Designing a minibinder against a Dyella response regulator

The surface covered by the binder was a largely nonpolar helical face and its neighboring loops on a response regulator transcription factor from Dyella. The starting minibinder had 92 residues and met this surface with its first two helices. All structures and binding effects described here were computed, not measured.

Target sequence: MATATQTIRVSFLDDHALVRLGLSRFVEQQPDLVIAGSYGASAEALTGLATSPTDVLVLDYALAPGDLSGSELILALKKKYPALNIIVLTASIDEMHMSACLEAGAAGVAHKKLPLPELMNAIRTIHGGQRFIDFQLSQP

Starting binder sequence: SNIDTMRALLEVAAKEPPEYTFDDLVWLLRSYVEQAVKEILEKFGGTPSGIQEGLFAELDRIIATMEEEGRLTEEHFDVIEKALEKLREALN

Predicted structure:
């Protein structure tokens, strides 16, 4: 059981307001998690993380066309925020995809079919210092 | 509530022309439906598995129908809400 002093600060980066809403509402149900920031574009996250300290960033791999995304974005985030833990959400189950994210510095990779309760546990795992890699494709 | 959140997700999807991906919406709705079912069944305190399995199978068919059509409609959501309400009533 986490105490108030061990609350995990979670931020989101996804170009779809729908996804940020769904993730935010679910995080709000978790007593040990708190929302630190919610960003729709890489530029917003790169600047916003400086003023809203974050333990774990939930990052959509594919952002809007023309935006910085994927492993280049992960590298930029880790360069600016070396202590930031990043879990990447991807619509693709692809070993090369997952490897590129991890090599760029992500602490975890999950498919966007992972049930939200399991995503919350992945966030906790990553905050605890372990990596999270999701290989499951279907949920029910 | 999880049902209130599902309605909010549909309202956002309906108001925004195709800036969302269908897969993202299905992923979020599936998660919230499953969570709502689990919360309801947990209040039942050890529900017979046959009832629980039947309700999950029905909800899975509804979600699969949404995935096959490639579009989410208000009618799909109304069916989901109705199924959840019937589950809630059955646990009273």
């Amino acid at each position: 059981m986490a105490t108030a002093t061990q609350t995990i600060r979670v931020s989101f980066l996804d170009d779809h307001a729908l996804v940020r809403l769904g993730l935010s509402r679910f995080v709000e149900q978790q007593p040990d998690l708190v929302i630190a920031g919610s960003y729709g574009a890489s530029a917003e996250a790169l600047t916003g993380l400086a003023t809203s300290p974050t333990d774990v960033l939930v990052l959509d791999y594919a952002l809007a066309p023309g935006d910085l995304s994927g492993s280049e974005l992960i590298l930029a985030l880790k360069k600016k925020y070396p202590a930031l833990n990043i879990i990447v959400l991807t619509a693709s189950i692809d070993e090369m995809h997952m490897s590129a994210c991890l090599e760029a510095g992500a602490a975890g990779v999950a498919h966007k079919k992972l049930p939200l309760p399991e995503l919350m546990n992945a966030i906790r795992t990553i905050h605890g210092g372990q990596r999270f890699i999701d290989f499951q494709l279907s949920q029910p | 509530s999880n049902i209130d959140t599902m309605r909010a997700l549909l309202e956002v999807a309906a108001k925004e022309p195709p800036e969302y991906t269908f897969d993202d919406l299905v992923w979020l709705l599936r998660s919230y439906v499953e969570q709502a079912v689990k919360e309801i069944l947990e209040k039942f305190g050890g529900t017979p598995s046959g009832i629980q399995e039947g309700l999950f199978a029905e909800l899975d068919r509804i979600i699969a129908t949404m995935e096959e059509e490639g579009r989410l409609t208000e009618e799909h959501f109304d069916v989901i809400e109705k199924a959840l309400e019937k589950l809630r009533e059955a646990l009273n």

Each round made two substitutions in the reference, the best binder up to that point.

Round 1 made p.Glu19Ser and p.Tyr32His. Glu19 had grazed target His16, while Tyr32 had packed against target Gly22, Phe26 and Leu116 and hydrogen-bonded to the Gly22 and Phe26 backbone. Predicted binding weakened. Ser19 made no steady contact, and His32 reached target Arg25 but lost Leu116 and the Phe26 hydrogen bond, perhaps because its ring was smaller.

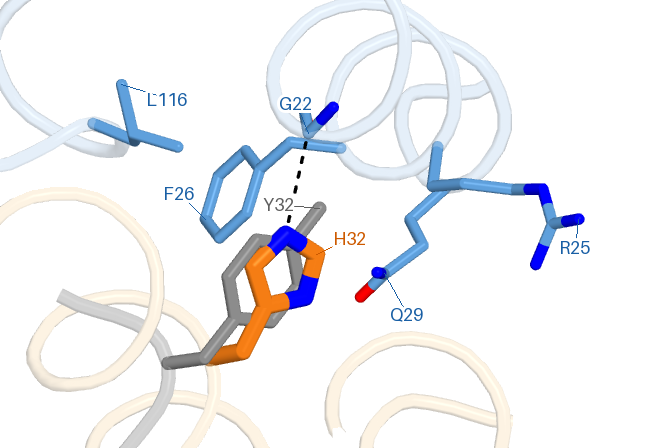
The p.Tyr32His site near target Gly22, Phe26 and Leu116, with the old side chain gray, the new one orange and target residues blue. Only one of the repeated predictions is pictured each time, with dashes for its possible hydrogen bonds; the text counts only contacts that most of the models share.

Round 2 made p.Leu25Met and p.Glu34Lys. Leu25 had packed on target Leu18, and Glu34 had lacked a steady contact. The modelled hold was essentially unchanged, so the reference stayed. Met25 still packed on Leu18, suggesting that another nonpolar side chain could serve, and Lys34 found no steady partner.

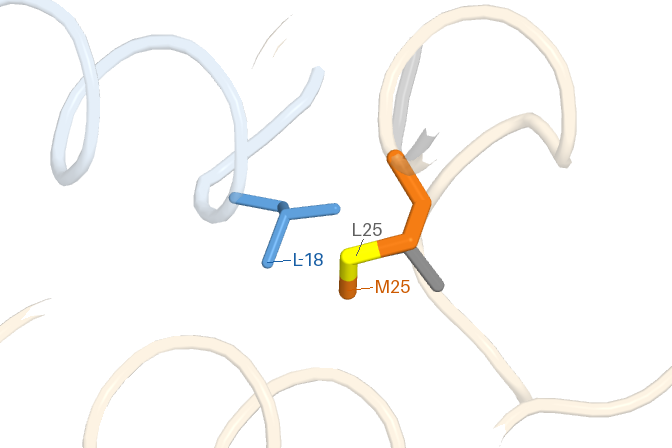
The p.Leu25Met site beside target Leu18.

Round 3 brought p.Asn2Lys and p.Thr21Gln. Asn2 had hydrogen-bonded to target Gln29, and Thr21 had brushed target His16. The computed outcome was a wash, and neither was kept. Lys2 only grazed Gln29, whereas Gln21 packed on target His16 and Leu18 and binder Gln35 reached target Pro117. Losses and gains may have cancelled.

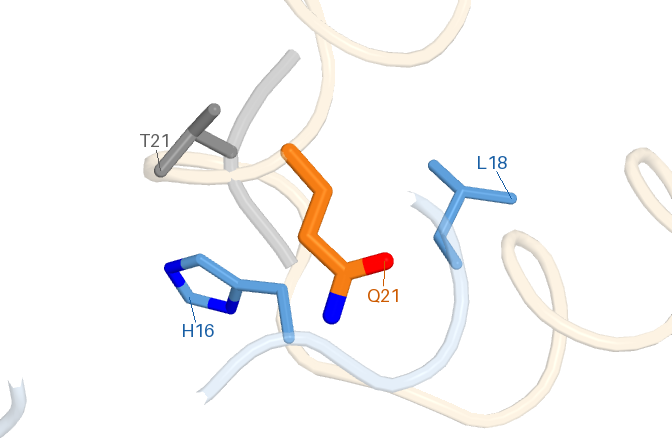
The p.Thr21Gln site with target His16 and Leu18.

Round 4 combined p.Leu25Met with p.Ser31Glu. Leu25 had touched target Leu18, while Ser31 had packed against target Leu116 and hydrogen-bonded to its backbone. The variant was predicted to associate far less readily, and no reliable bound arrangement emerged. Since Met25 had been tolerated earlier, the likelier cause was Glu31, long and charged where a small hydroxyl group had fitted.

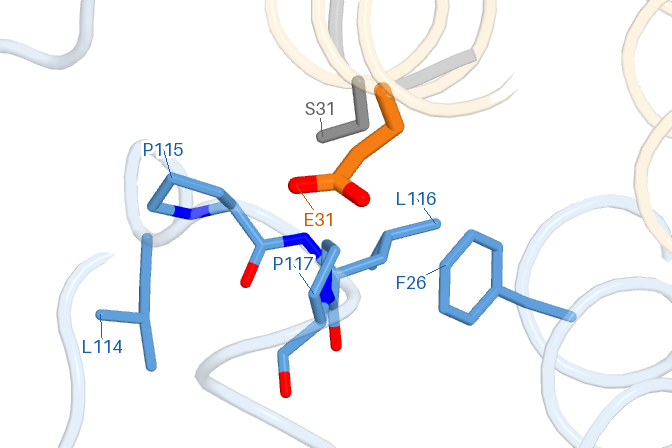
The p.Ser31Glu site near target Pro115, Leu116 and Pro117, overlaid on the reference pose.

Round 5 made p.Thr5Ile and p.Tyr20Lys. Thr5 had packed on and hydrogen-bonded to target Arg25, and Tyr20 had rested on target Leu18. The predicted verdict was favorable, and this variant became the reference. Ile5 kept the packing without the hydrogen bond, while Lys20 merely brushed target His16. Isoleucine may have suited the nonpolar stem of arginine, although neither substitution was tested alone.

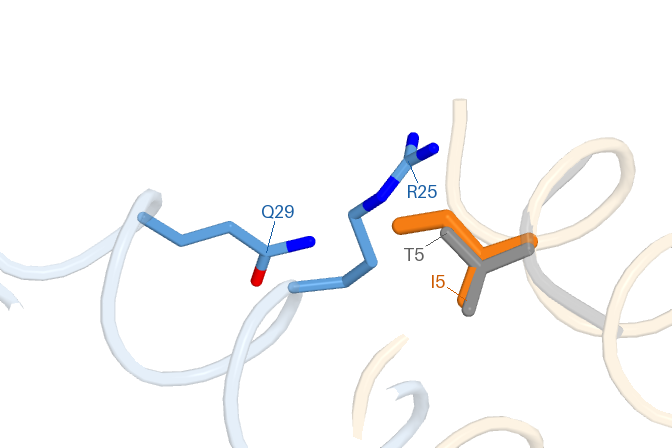
The p.Thr5Ile site with target Arg25 and Gln29.

Round 6 made p.Lys20Arg and p.Leu25Asp, at residues that had grazed target His16 and packed on target Leu18, respectively. This binder was a far weaker computed hit, with no dependable placement. Arginine conserved the charge at position 20, so suspicion fell on aspartate, which would be costly to bury against leucine.

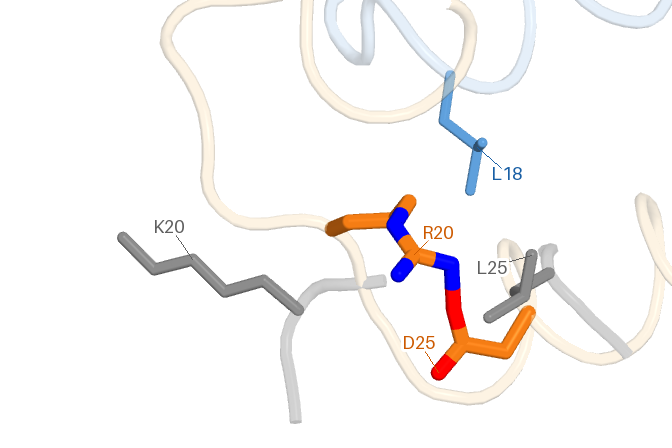
The p.Leu25Asp and p.Lys20Arg variant overlaid on the reference pose, with target Leu18.

Round 7 introduced p.Asn2Leu and p.Trp27Tyr. Asn2 had hydrogen-bonded to target Gln29. Trp27 had packed among target Leu23, Leu89, Lys112, Lys113 and Leu116, with hydrogen bonds to the Lys112 and Leu114 backbone. Predicted binding weakened. Leu2 made no steady contact, and Tyr27 kept the Leu114 bond but lost Leu23, Leu89 and Lys112. Binder Asp24 also lost its hydrogen bond to target His16 and its salt bridge to Lys112. A single ring probably filled the pocket less well.

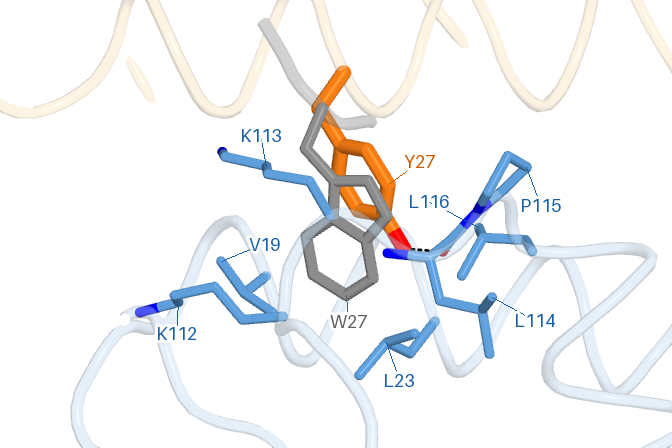
The p.Trp27Tyr site with target Leu23, Lys112, Leu114 and Leu116.

Round 8 paired p.Trp27Asp with p.Leu28Phe. Trp27 had filled that pocket, and Leu28 had packed on target Leu18, Gly22 and Leu116. The modelled hold loosened sharply, leaving no trustworthy complex. Aspartate could have left the pocket empty, and phenylalanine could have crowded the target helix.

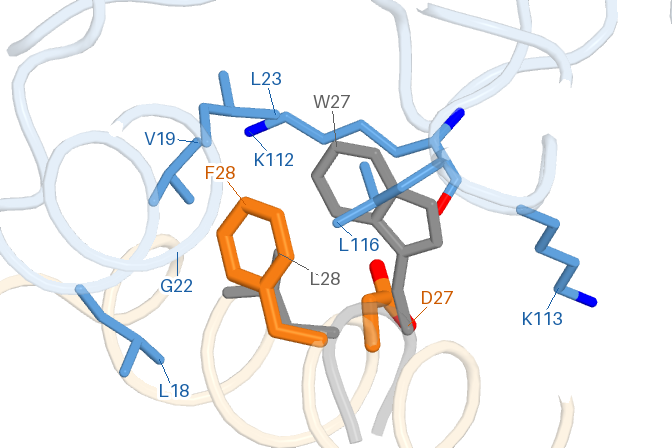
The p.Trp27Asp and p.Leu28Phe sites near target Gly22, Leu23 and Leu116, overlaid on the reference pose.

Round 9 made p.Leu9Phe and p.Leu28Asn. Leu9 had lain against target Leu18 and Leu21, and Leu28 against Leu18, Gly22 and Leu116. The computed outcome was a heavy loss, without a convincing binding mode. Extra bulk at position 9 or a polar amide at 28 could have disrupted the packing around Leu18.

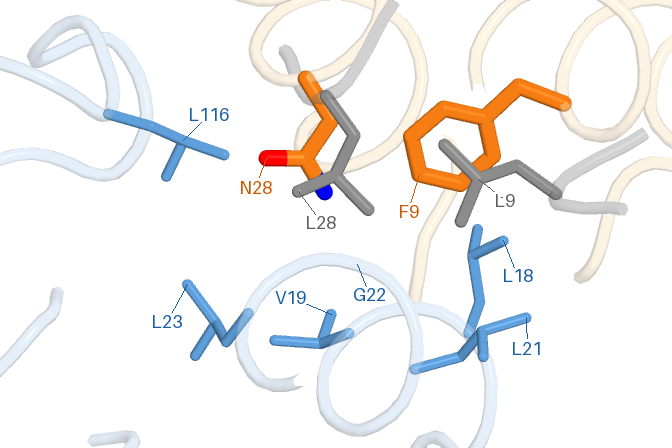
The p.Leu28Asn and p.Leu9Phe sites near target Leu18, Leu21 and Gly22, overlaid on the reference pose.

Round 10 brought p.Leu9Ile and p.Ala13Glu. Both original residues had packed on target Leu18, and Leu9 also on Leu21. The variant was predicted to associate less readily. Ile9 only skimmed the target helix, Glu13 had no steady contact, and binder Leu28 lost target Leu116. Shape apparently mattered as well as hydrophobicity, though the new charge may have contributed.

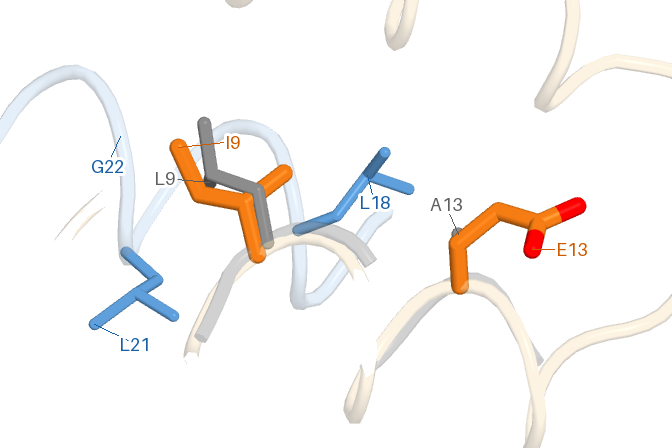
The p.Leu9Ile and p.Ala13Glu sites with target Leu18, Leu21 and Gly22.

Round 11 made p.Trp27Glu and p.Tyr32Val. Trp27 had occupied the pocket beside target Lys112, and Tyr32 had covered target Gly22 and Phe26. The predicted verdict was strongly unfavorable, and the binder could not be placed reliably. Losing both aromatic rings presumably removed much of the buried surface.

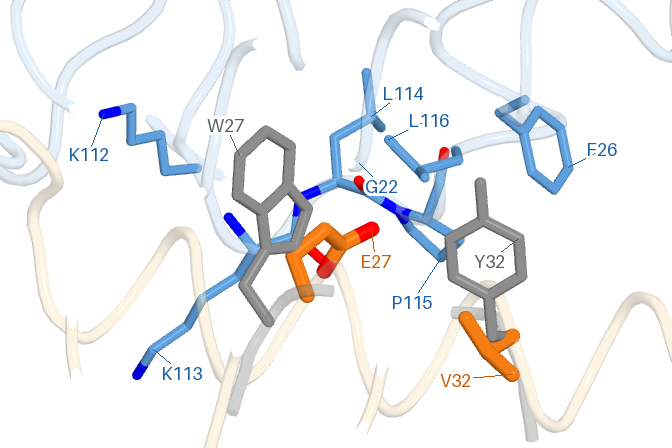
The p.Trp27Glu and p.Tyr32Val sites near target Phe26, Lys112 and Leu116, overlaid on the reference pose.

Round 12 combined p.Tyr32Ile with p.Gln35Glu. Both original residues had packed on target Phe26, and Tyr32 had also bonded to the target backbone. This binder was a much weaker computed hit. Glu35 still touched Phe26, but Ile32 made no steady contact, probably lacking the reach of tyrosine.

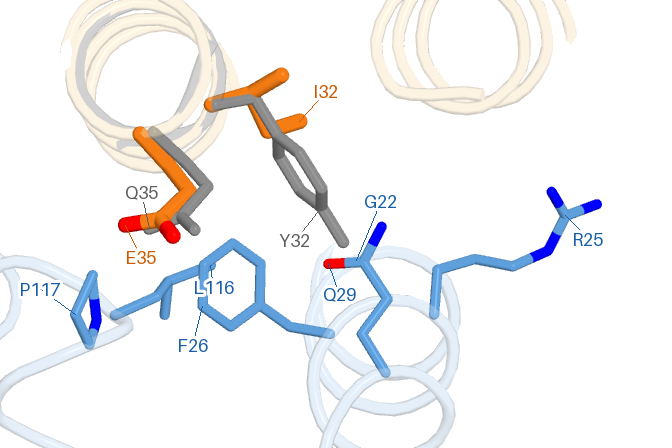
The p.Tyr32Ile and p.Gln35Glu sites with target Gly22, Phe26 and Gln29.

Round 13 paired p.Ala8Tyr with p.Tyr32Ile. Ala8 had grazed target Leu21, and Tyr32 had lain across target Gly22 and Phe26. Predicted binding weakened greatly. Tyr8 packed on target Arg25, but Ile32 scarcely reached Phe26. Two large losses sharing Ile32 implicated that substitution.

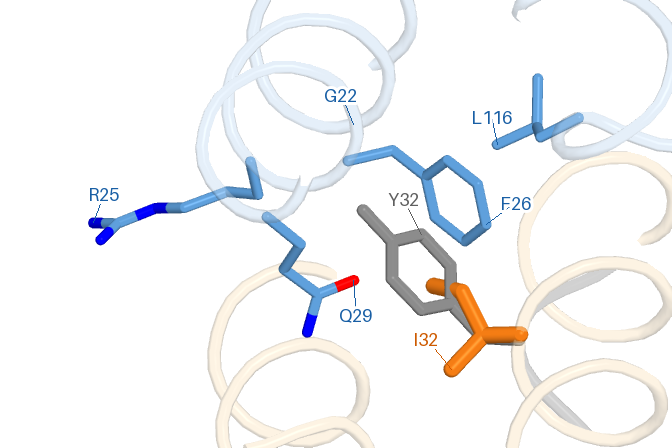
The p.Tyr32Ile site with target Gly22, Arg25 and Phe26.

Round 14 made p.Leu9Phe and p.Leu25Asn, replacing two leucines that had packed on target Leu18. The modelled hold loosened severely, and no credible complex formed. Like aspartate, asparagine probably made a poor partner for Leu18, though Phe9 could also have been responsible.

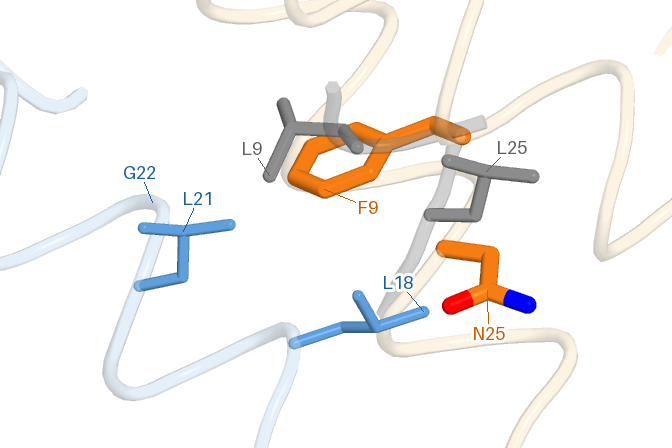
The p.Leu9Phe and p.Leu25Asn sites near target Leu18 and Leu21, overlaid on the reference pose.

Round 15 brought p.Leu9His and p.Glu34Lys. Leu9 had packed on target Leu18 and Leu21, while Glu34 had brushed target Pro115. The computed outcome was a large loss, with the binder's position left uncertain. Lys34 had been tolerated earlier, which pointed to the polar histidine ring on a nonpolar patch.

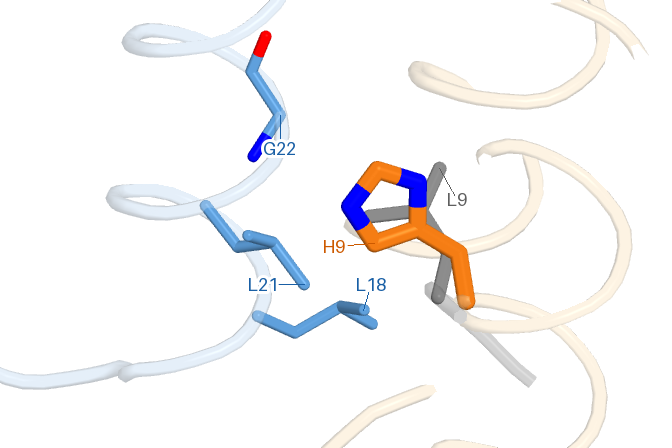
The p.Leu9His site near target Leu18 and Leu21, overlaid on the reference pose.

Round 16 made p.Ile40Ala in the second helix and p.Glu81Lys in the fourth. Neither original residue had steadily touched the target. The variant was predicted to associate far more readily and became the reference. The new residues made no steady contacts either. Elsewhere, binder Val12 gained target Leu21, Trp27 gained target Val19, and Gln35 replaced Asn2 as the hydrogen-bond partner of target Gln29. Altered helix packing or charge might have been involved, but the contacts did not explain so large a gain.

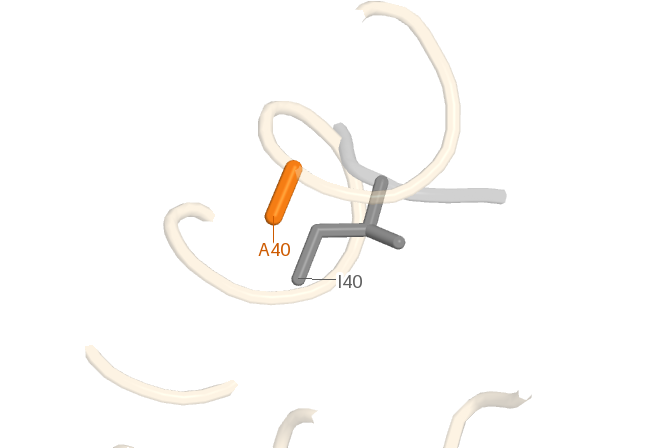
The p.Ile40Ala site, with no target residue near enough to draw.

Round 17 introduced p.Leu9Ala and p.Leu28Gln. Leu9 had packed on target Leu18 and Leu21, and Leu28 on Leu18, Val19, Gly22 and Leu116. The predicted verdict was strongly unfavorable, with no reliable bound structure. Alanine probably left a gap, while glutamine put a polar group in the nonpolar center.

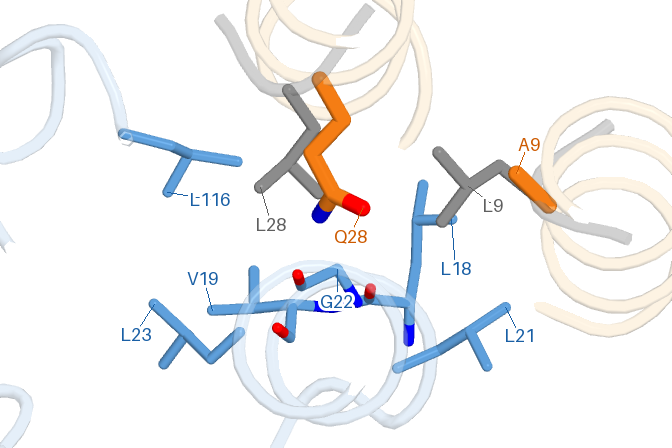
The p.Leu28Gln and p.Leu9Ala sites near target Leu18, Gly22 and Leu116, overlaid on the reference pose.

Round 18 made p.Ile5Thr and p.Pro48Leu. Ile5 had packed on target Arg25, and Pro48, in the third helix, had lacked a steady contact. This binder was a weaker computed hit. Thr5 regained its hydrogen bond and Leu48 stayed off the interface, but binder Trp27 lost target Val19 and Leu23, and Gln35 lost its bond to target Gln29. This was consistent with a preference for Ile5, although replacing proline could have shifted the fold.

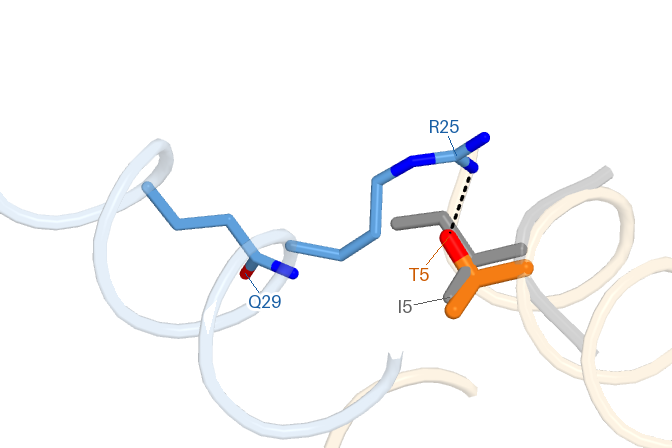
The p.Ile5Thr site with target Arg25 and Gln29.

The best design was that of round 16, carrying p.Thr5Ile, p.Tyr20Lys, p.Ile40Ala and p.Glu81Lys. It was predicted to bind far better than the starting binder, with a confidently modelled interface.

Final binder sequence: SNIDIMRALLEVAAKEPPEKTFDDLVWLLRSYVEQAVKEALEKFGGTPSGIQEGLFAELDRIIATMEEEGRLTEEHFDVIKKALEKLREALN

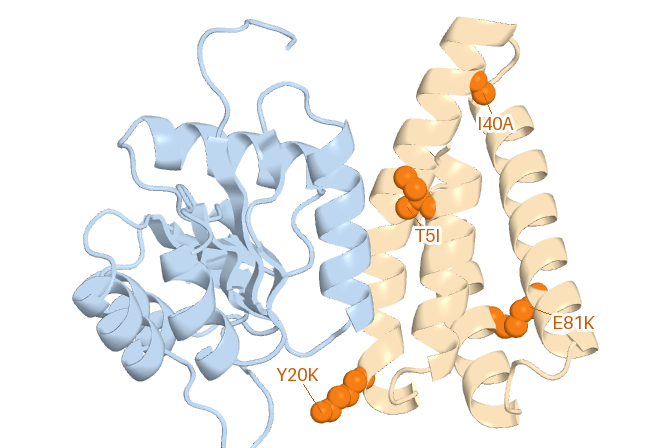
The final complex, with the target pale blue, the binder pale orange and the substituted side chains as orange spheres.

The predictions favored a binder that surrounded target Leu18 with well-fitted nonpolar side chains: leucine at 9 and 28, leucine or methionine at 25, and the smaller Val12 and Ala13 alongside. They favored tryptophan at 27 for the pocket beside target Lys112, small polar serine at 31 against the Leu116 backbone, and tyrosine at 32 across Gly22 and Phe26. At the rim, the best design set Ile5 against target Arg25, Asp24 against His16 and Lys112, and Gln35 against Phe26 and Gln29. The predictions argued against polar or charged replacements at 9, 25 and 28, reshaping the leucines at 9 and 28, shrinking either aromatic residue, and glutamate at 31. Because substitutions came in pairs, these preferences remained inferences, and the large predicted gain with Ala40 and Lys81 suggested that positions away from the interface also mattered.